Scientist: The target is the cell division protein ZapA, from Alphaproteobacteria: MAEITLQIDGRNYPVACDDGQEDRVCQLGAYVDQRIKEVTHAAAGSRSQAMMLTSLLLADEVFDLHEKANAAGQTAAKLQNEPKTITYQGLPPADEQEITTLISKMTARVEQIRIRAQKAS

The starting binder is a nanobody: QVQLQESGGGLVQAGGSLRLSCAASGTISLIIMMGWYRQAPGKERELVAGITSSGGTYYADSVKGRFTISRDNAKNTVYLQMNSLKPEDTAVYYCAVDLLRDDADYPLSRYWGQGTQVTVSS

Here is the predicted structure of the unmutated complex.
Amino acid sequence: MAEITLQIDGRNYPVACDDGQEDRVCQLGAYVDQRIKEVTHAAAGSRSQAMMLTSLLLADEVFDLHEKANAAGQTAAKLQNEPKTITYQGLPPADEQEITTLISKMTARVEQIRIRAQKAS
Amino acid sequence: QVQLQESGGGLVQAGGSLRLSCAASGTISLIIMMGWYRQAPGKERELVAGITSSGGTYYADSVKGRFTISRDNAKNTVYLQMNSLKPEDTAVYYCAVDLLRDDADYPLSRYWGQGTQVTVSS
């Protein structure tokens, strides 16, 4: 059993992990920290609210990736690639200049999650 | 599209010091973690030290207190200061960076350097 101290949103969290999982836990911590920063910039609020919205965003990413995996399997078995004029619209690669675009994308995503949660209840 | 250039390896006597550096260049999106890894012959590659974009650090127990990781964000460069070196620190040391990817099938991409040999003689 190993212990790792993650720094997330300016606070330290000691985390126990199995030996050999240290690299994976560090990666996950760095990813969560980045998503919280993006949520905090996109939505003013308490730390507790930022953590909750980040958790919802991560859960939605899991559902979206699951849907993409199912669609890719169906496309491979059923559908051929169709001719397209759609141009890839990736974010410009720049550390500081990408933040505004990411914040806007995250804000829209967070709102979709809030709408989904309202309809489910 | 990311290129990593490692330097600073070599031969040193036990008790000595080395400083490794690794500069990232190319088309770089957001780097959220940089790290140093090592692989001795016949062993699996292991994380030695890591540093996040917010400055959080990790050290393997075997190097804690002897090694210090740091980064220069303006140069996209990570350093590993290795003090009080021991023969068991002998390995090929690899630099790696994790880039955040918004539109890929996996949200992180890891890029590796070519490695630099560190040999600690007794």

Numbering runs sequentially along each chain, with no antibody scheme. Where do the two meet?

Colleague: Mainly along the target helix bearing D23, C26, Q27, A30, Y31, D33 and Q34, with I4 and Q7 on a nearby strand. The binder's CDR1 covers the stretch from C26 to Q34, CDR2 reaches the strand and D33, and CDR3 gathers around Y31 and Q27. Framework residues meet the target's D23. Every structure and every effect on binding here is computed, not measured.

Scientist: The first candidate has P107F in the binder's CDR3. Would that be a gain or a loss for binding?

Colleague: Neither one, as predicted. Proline rests against the target's Y31, while phenylalanine finds no lasting partner. The binder's L108 also leaves Y31, but its Y106 picks up the target's R35 and E38, which may compensate. The starting design remains the best design so far.

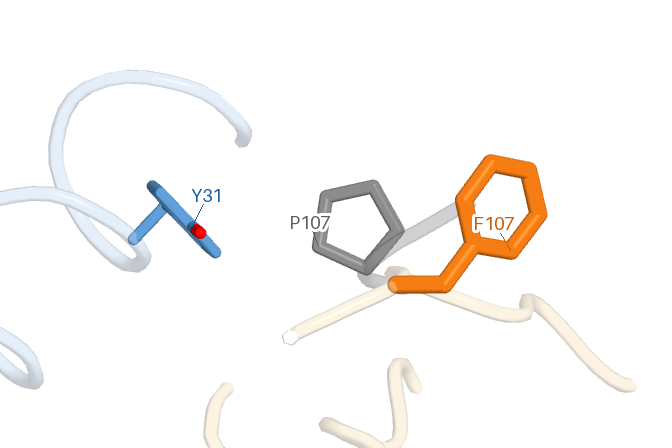
P107F beside the target's Y31, with the old side chain gray, the new one orange and target residues blue. Throughout, dashed lines are the polar contacts of just the one model drawn; a bond that most other predictions lack is treated as absent in the text.

Scientist: True or false: P107L, at the same position, would boost affinity.

Colleague: False; predicted affinity goes down. Proline's contact with the target's Y31 gives way to an uncertain binding arrangement. Phenylalanine is tolerated, so losing proline cannot be the whole explanation, and the contacts don't say why leucine fares worse. Proline stays.

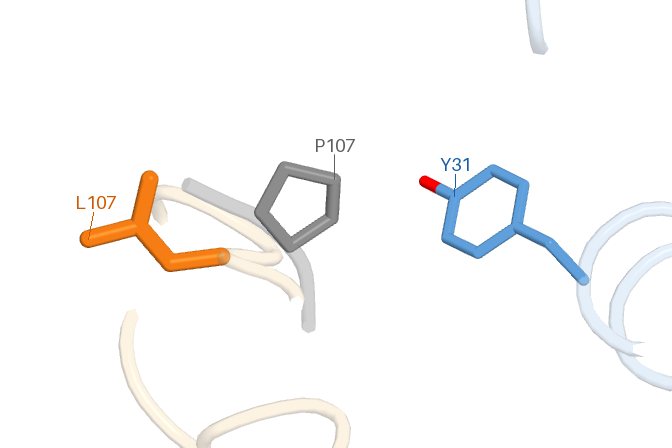
P107L with the target's Y31.

Scientist: Does D102L, also in CDR3, improve binding, or is it a liability?

Colleague: It's a large predicted liability. The aspartate has no consistent contact with the target, yet with leucine the binder cannot be placed reliably. The contacts leave this unexplained, though the aspartate might support the loop's shape. It is kept.

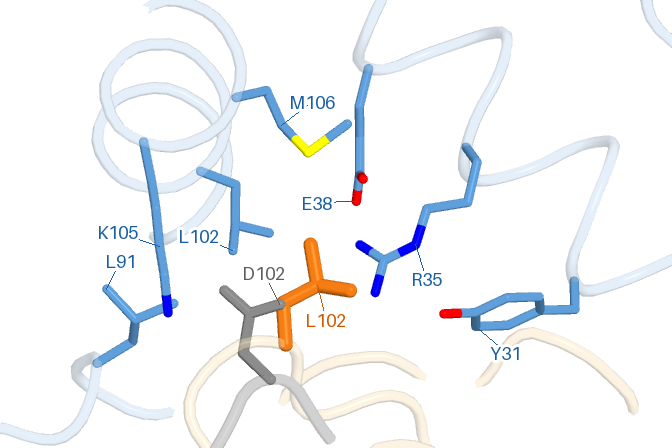
D102L laid onto the earlier design's pose, with target residues including Y31, R35, E38 and K105.

Scientist: Would Y58L in CDR2 be a gain or a loss?

Colleague: A predicted loss. Tyrosine lies against the target's I4, E22 and C26, spanning strand and helix. With leucine, the docking becomes doubtful. The shorter side chain probably cannot cover what the broad ring does, so tyrosine stays.

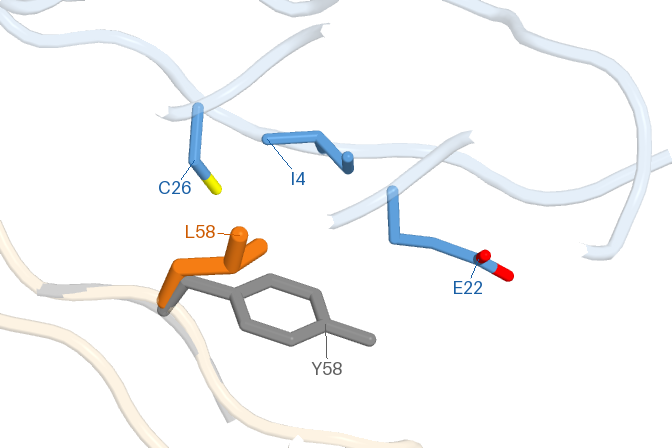
Y58L laid onto the earlier design's pose, with the target's I4, E22 and C26.

Scientist: True or false: I32R in CDR1 would raise affinity.

Colleague: False; computed affinity falls sharply. Isoleucine nestles against the target's A30, Y31 and Q34, and the arginine version has no dependable placement. A flexible, charged side chain likely suits this largely nonpolar patch poorly. The replacement is dropped.

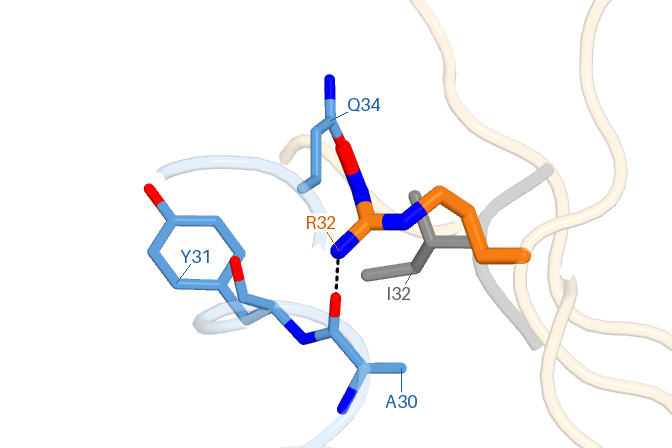
I32R with the target's A30, Y31 and Q34.

Scientist: Does D105E in CDR3 help binding or hurt it?

Colleague: Neither; it's predicted to be neutral. Aspartate just grazes the target's L65. The longer glutamate brushes K68 too, and the binder shifts, but such glancing contact seems to add little, even between opposite charges. We keep aspartate.

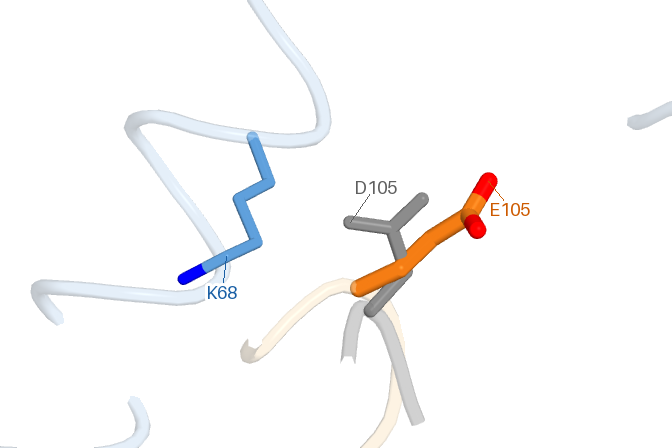
D105E with the target's K68.

Scientist: Would D103E, in the same loop, be a gain or a loss?

Colleague: Neither one, in the model. Neither acid engages the target steadily, and the charge is preserved. Elsewhere, the binder's S53 gains a hydrogen bond to the target's Q34, while its Y58 loses the target's E22. The best design so far is unchanged.

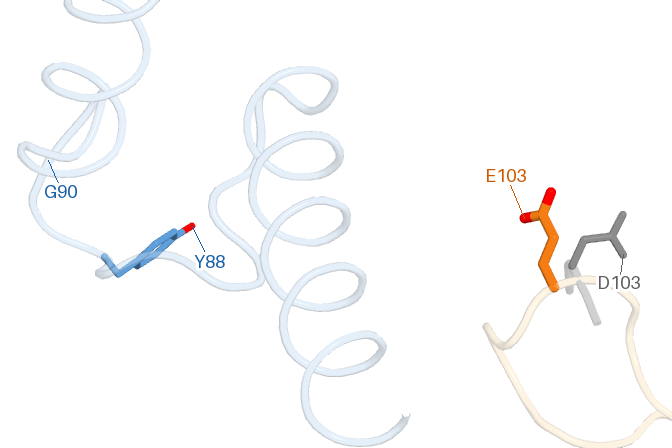
D103E with the target's Y88 and G90.

Scientist: True or false: I31T in the binder's CDR1 would strengthen binding.

Colleague: False; predicted affinity drops. This isoleucine makes no regular contact with the target, yet threonine leaves the complex poorly defined. The contacts offer no reason, although the larger, nonpolar side chain may help hold CDR1 in shape. Isoleucine stays.

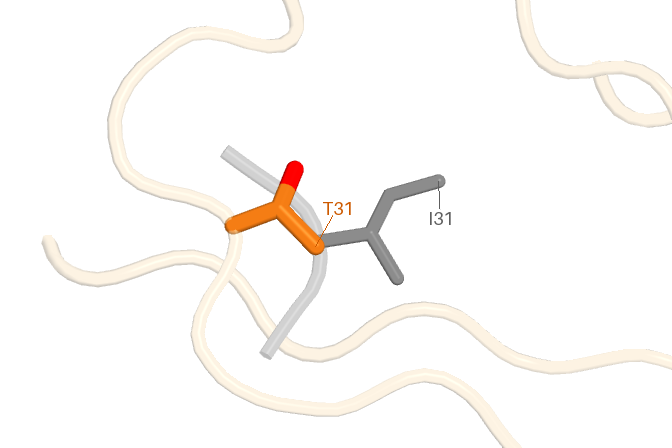
I31T, with no target residue close enough to be drawn.

Scientist: Back at binder position 102, is D102S an improvement or a liability?

Colleague: A severe liability, by the prediction. As with leucine, a residue with no steady partner is replaced and the binding arrangement becomes uncertain. Since a small polar substitute fares as badly as a greasy one, I infer that the carboxylate matters, for loop shape or longer-range attraction. Aspartate stays.

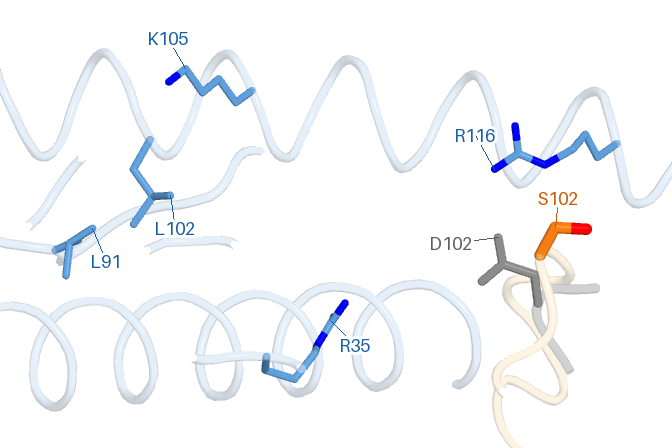
D102S with target residues including R35, K105 and R116.

Scientist: Would L30N in CDR1 be a gain or a loss?

Colleague: Neither is predicted. Leucine leans on the target's Q34, and asparagine lets that contact go without forming another. It appears to be a dispensable contact, but with nothing gained, leucine is retained.

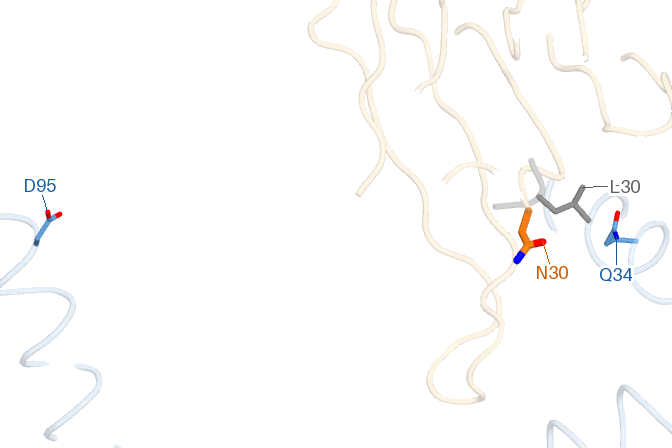
L30N with the target's Q34 and D95.

Scientist: True or false: I32Y in CDR1 would boost affinity.

Colleague: True, predicted affinity goes up. Tyrosine meets the same target residues as isoleucine, A30, Y31 and Q34, and its ring plausibly covers them more fully. The binder's S53 and S54 also gain hydrogen bonds to the target's Q34 and K37, respectively, although its P107 loses the target's Y31. This becomes the best design so far.

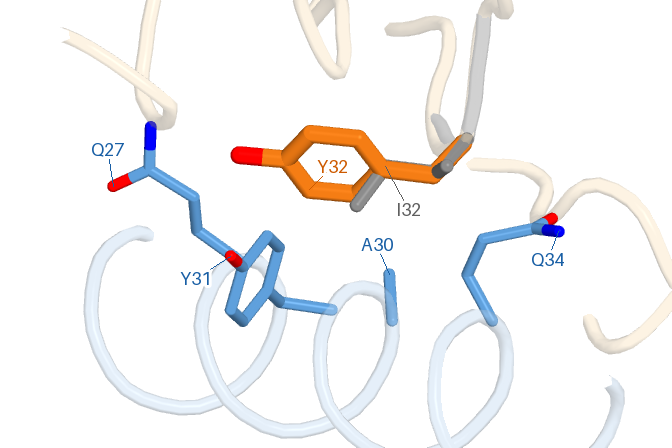
I32Y, with the old binder laid onto the new pose, beside the target's Q27, A30, Y31 and Q34.

Scientist: On that new background, does D105T improve binding, or is it a liability?

Colleague: Neither; the computed effect is neutral. Here aspartate only skims the target's K68, while threonine lightly touches the target's L65, K68, I99 and I103. With both glutamate and threonine tolerated, this position seems peripheral and its charge optional. The replacement isn't carried forward.

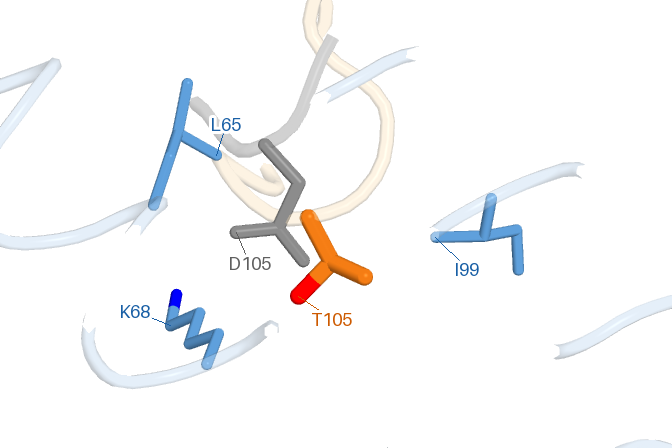
D105T with the target's L65, K68 and I99.

Scientist: Would D98T in CDR3 be a gain or a loss?

Colleague: A large predicted loss. Aspartate sits against the target's Q27 and hydrogen-bonds to it. With threonine, no convincing complex emerges. Threonine can form hydrogen bonds too, but probably lacks the reach and geometry of the carboxylate. Aspartate stays.

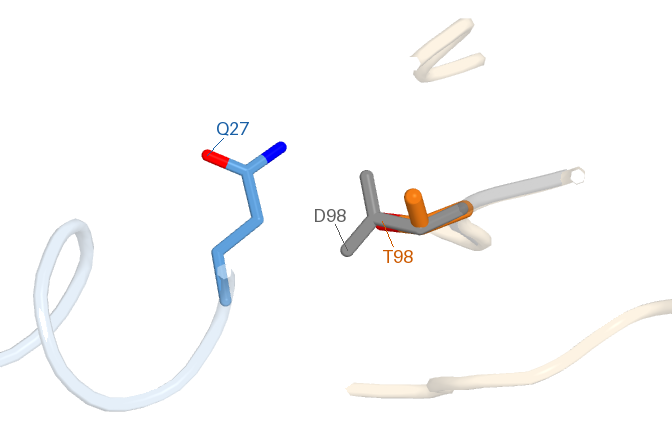
D98T laid onto the earlier design's pose, with the target's Q27.

Scientist: True or false: Y58I in CDR2 would increase affinity.

Colleague: False; modelled affinity goes down. Isoleucine keeps tyrosine's contacts with the target's I4 and C26 but misses E22. The binder shifts, and its framework L47 loses the target's C26. Together with leucine, this suggests that hydrophobicity alone cannot stand in for tyrosine's length and flat ring. Tyrosine is kept.

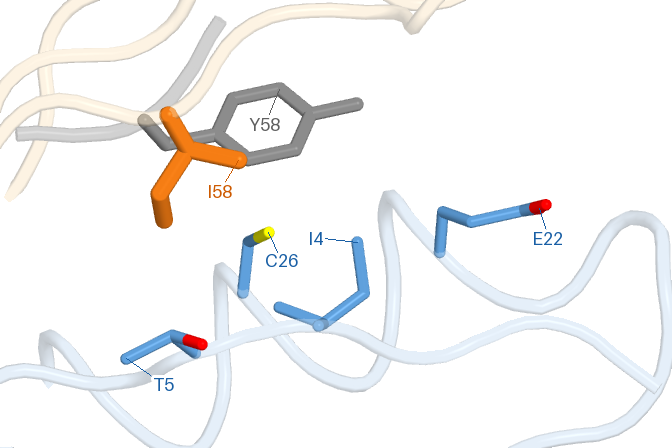
Y58I with the target's I4, T5, E22 and C26.

Scientist: Is L108H in CDR3 an improvement or a liability?

Colleague: It improves predicted binding. Leucine and histidine both lie against the target's Y31, so the contacts alone don't explain the difference. Histidine's flat, polar ring may pair better with that tyrosine. This candidate, carrying I32Y and L108H, is now the best design so far.

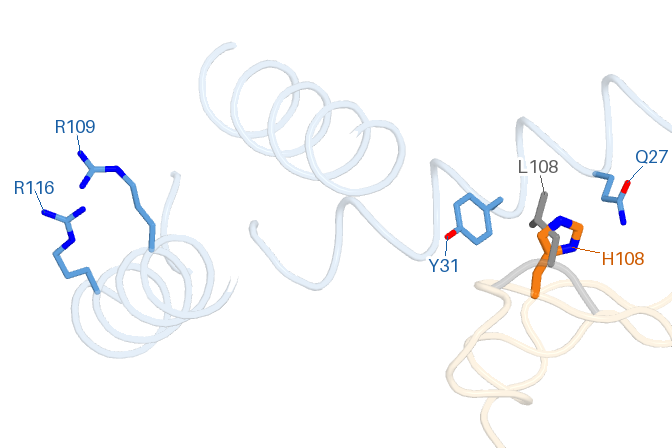
L108H with the target's Q27, Y31, R109 and R116.

Scientist: Would L100P, in the same loop, be a gain or a loss?

Colleague: A heavy loss is predicted. Leucine presses against the target's Y31 and R35, whereas proline scarcely reaches Y31. The binder's S54, P107 and H108 also lose their contacts with the target's K37, L65 and Y31, respectively. Proline likely both removes useful bulk and distorts the loop. Leucine stays.

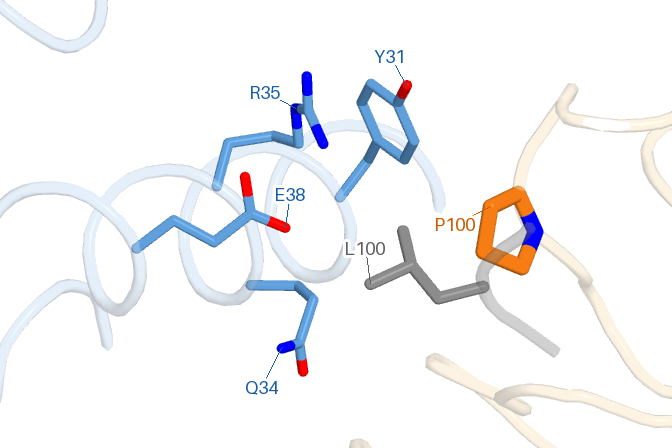
L100P with the target's Y31, Q34, R35 and E38.

Scientist: True or false: D98A in CDR3 would boost affinity.

Colleague: False; predicted affinity falls steeply. Alanine's side chain cannot make aspartate's hydrogen bond to the target's Q27, and the binder's position becomes uncertain. Alongside threonine, this points to the carboxylate as an anchor, so it remains.

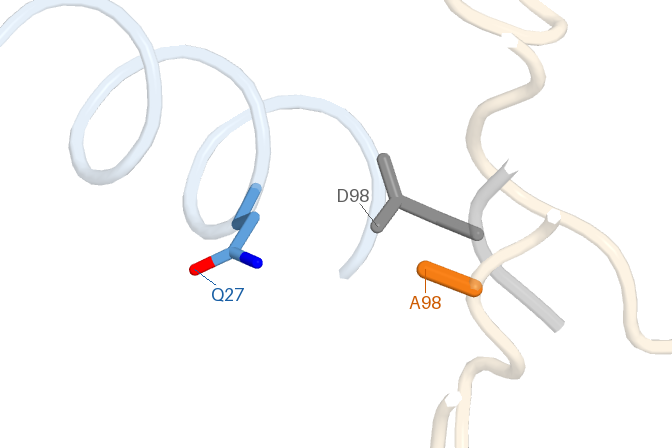
D98A laid onto the earlier design's pose, with the target's Q27.

Scientist: Does Y32I, restoring the original CDR1 residue while keeping H108, improve binding, or is it a liability?

Colleague: It's a major predicted liability. Isoleucine holds the target's Y31 and Q34 but loses A30. The binder's S54 loses its hydrogen bond to the target's K37, its D98 fits less closely against Q27, and its H108 leaves Y31. A new backbone hydrogen bond from the binder's G56 to the target's Q7, and a contact from its R110 to Q27, apparently don't compensate. Tyrosine seems to help seat the neighboring loops, and it stays.

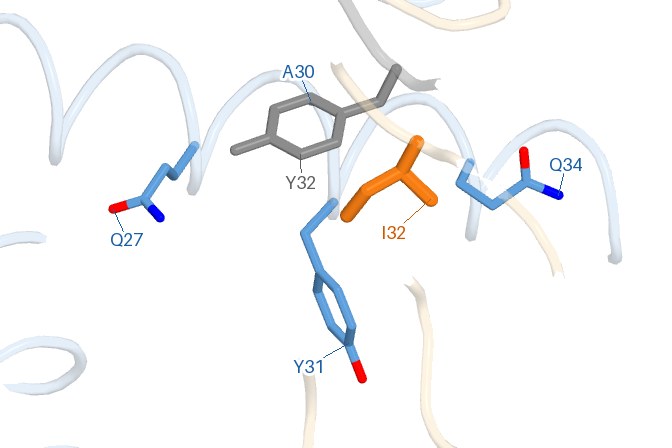
Y32I with the target's Q27, A30, Y31 and Q34.

Scientist: Which design comes out best overall?

Colleague: The one with I32Y and L108H. Its predicted binding is far better than the starting design's, though confidence in the modelled interface is only moderate. Its sequence is: QVQLQESGGGLVQAGGSLRLSCAASGTISLIYMMGWYRQAPGKERELVAGITSSGGTYYADSVKGRFTISRDNAKNTVYLQMNSLKPEDTAVYYCAVDLLRDDADYPHSRYWGQGTQVTVSS

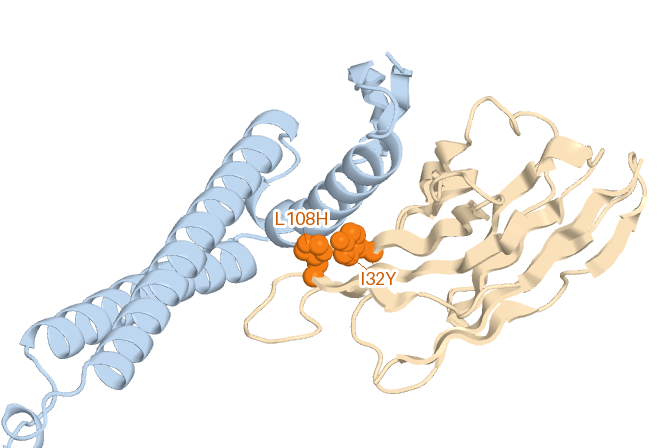
The whole final complex, with the target pale blue, the binder pale orange and the side chains that differ from the start as orange spheres.

Scientist: So what does this target want from a binder?

Colleague: The predictions favor close cover around the target's Y31: tyrosine at binder position 32, which also meets A30 and Q34, leucine at 100, and histidine over leucine at 108. They favor aspartate at binder position 98 to hydrogen-bond with the target's Q27, and tyrosine at 58 to span the target's I4 and C26.

Around that core, the binder's S53 and S54 hydrogen-bond to the target's D33, Q34 and K37, and its Y37 and R110 hold the target's D23. Those positions are never varied, so their importance is untested. Binder positions 30, 103 and 105 tolerate the replacements tried, without benefit.

The predictions argue against arginine or a return to isoleucine at binder position 32, leucine or isoleucine at 58, threonine or alanine at 98, proline at 100 and leucine at 107. They also favor keeping the binder's I31 and D102, a reminder that a residue with no steady contact is not necessarily free to change.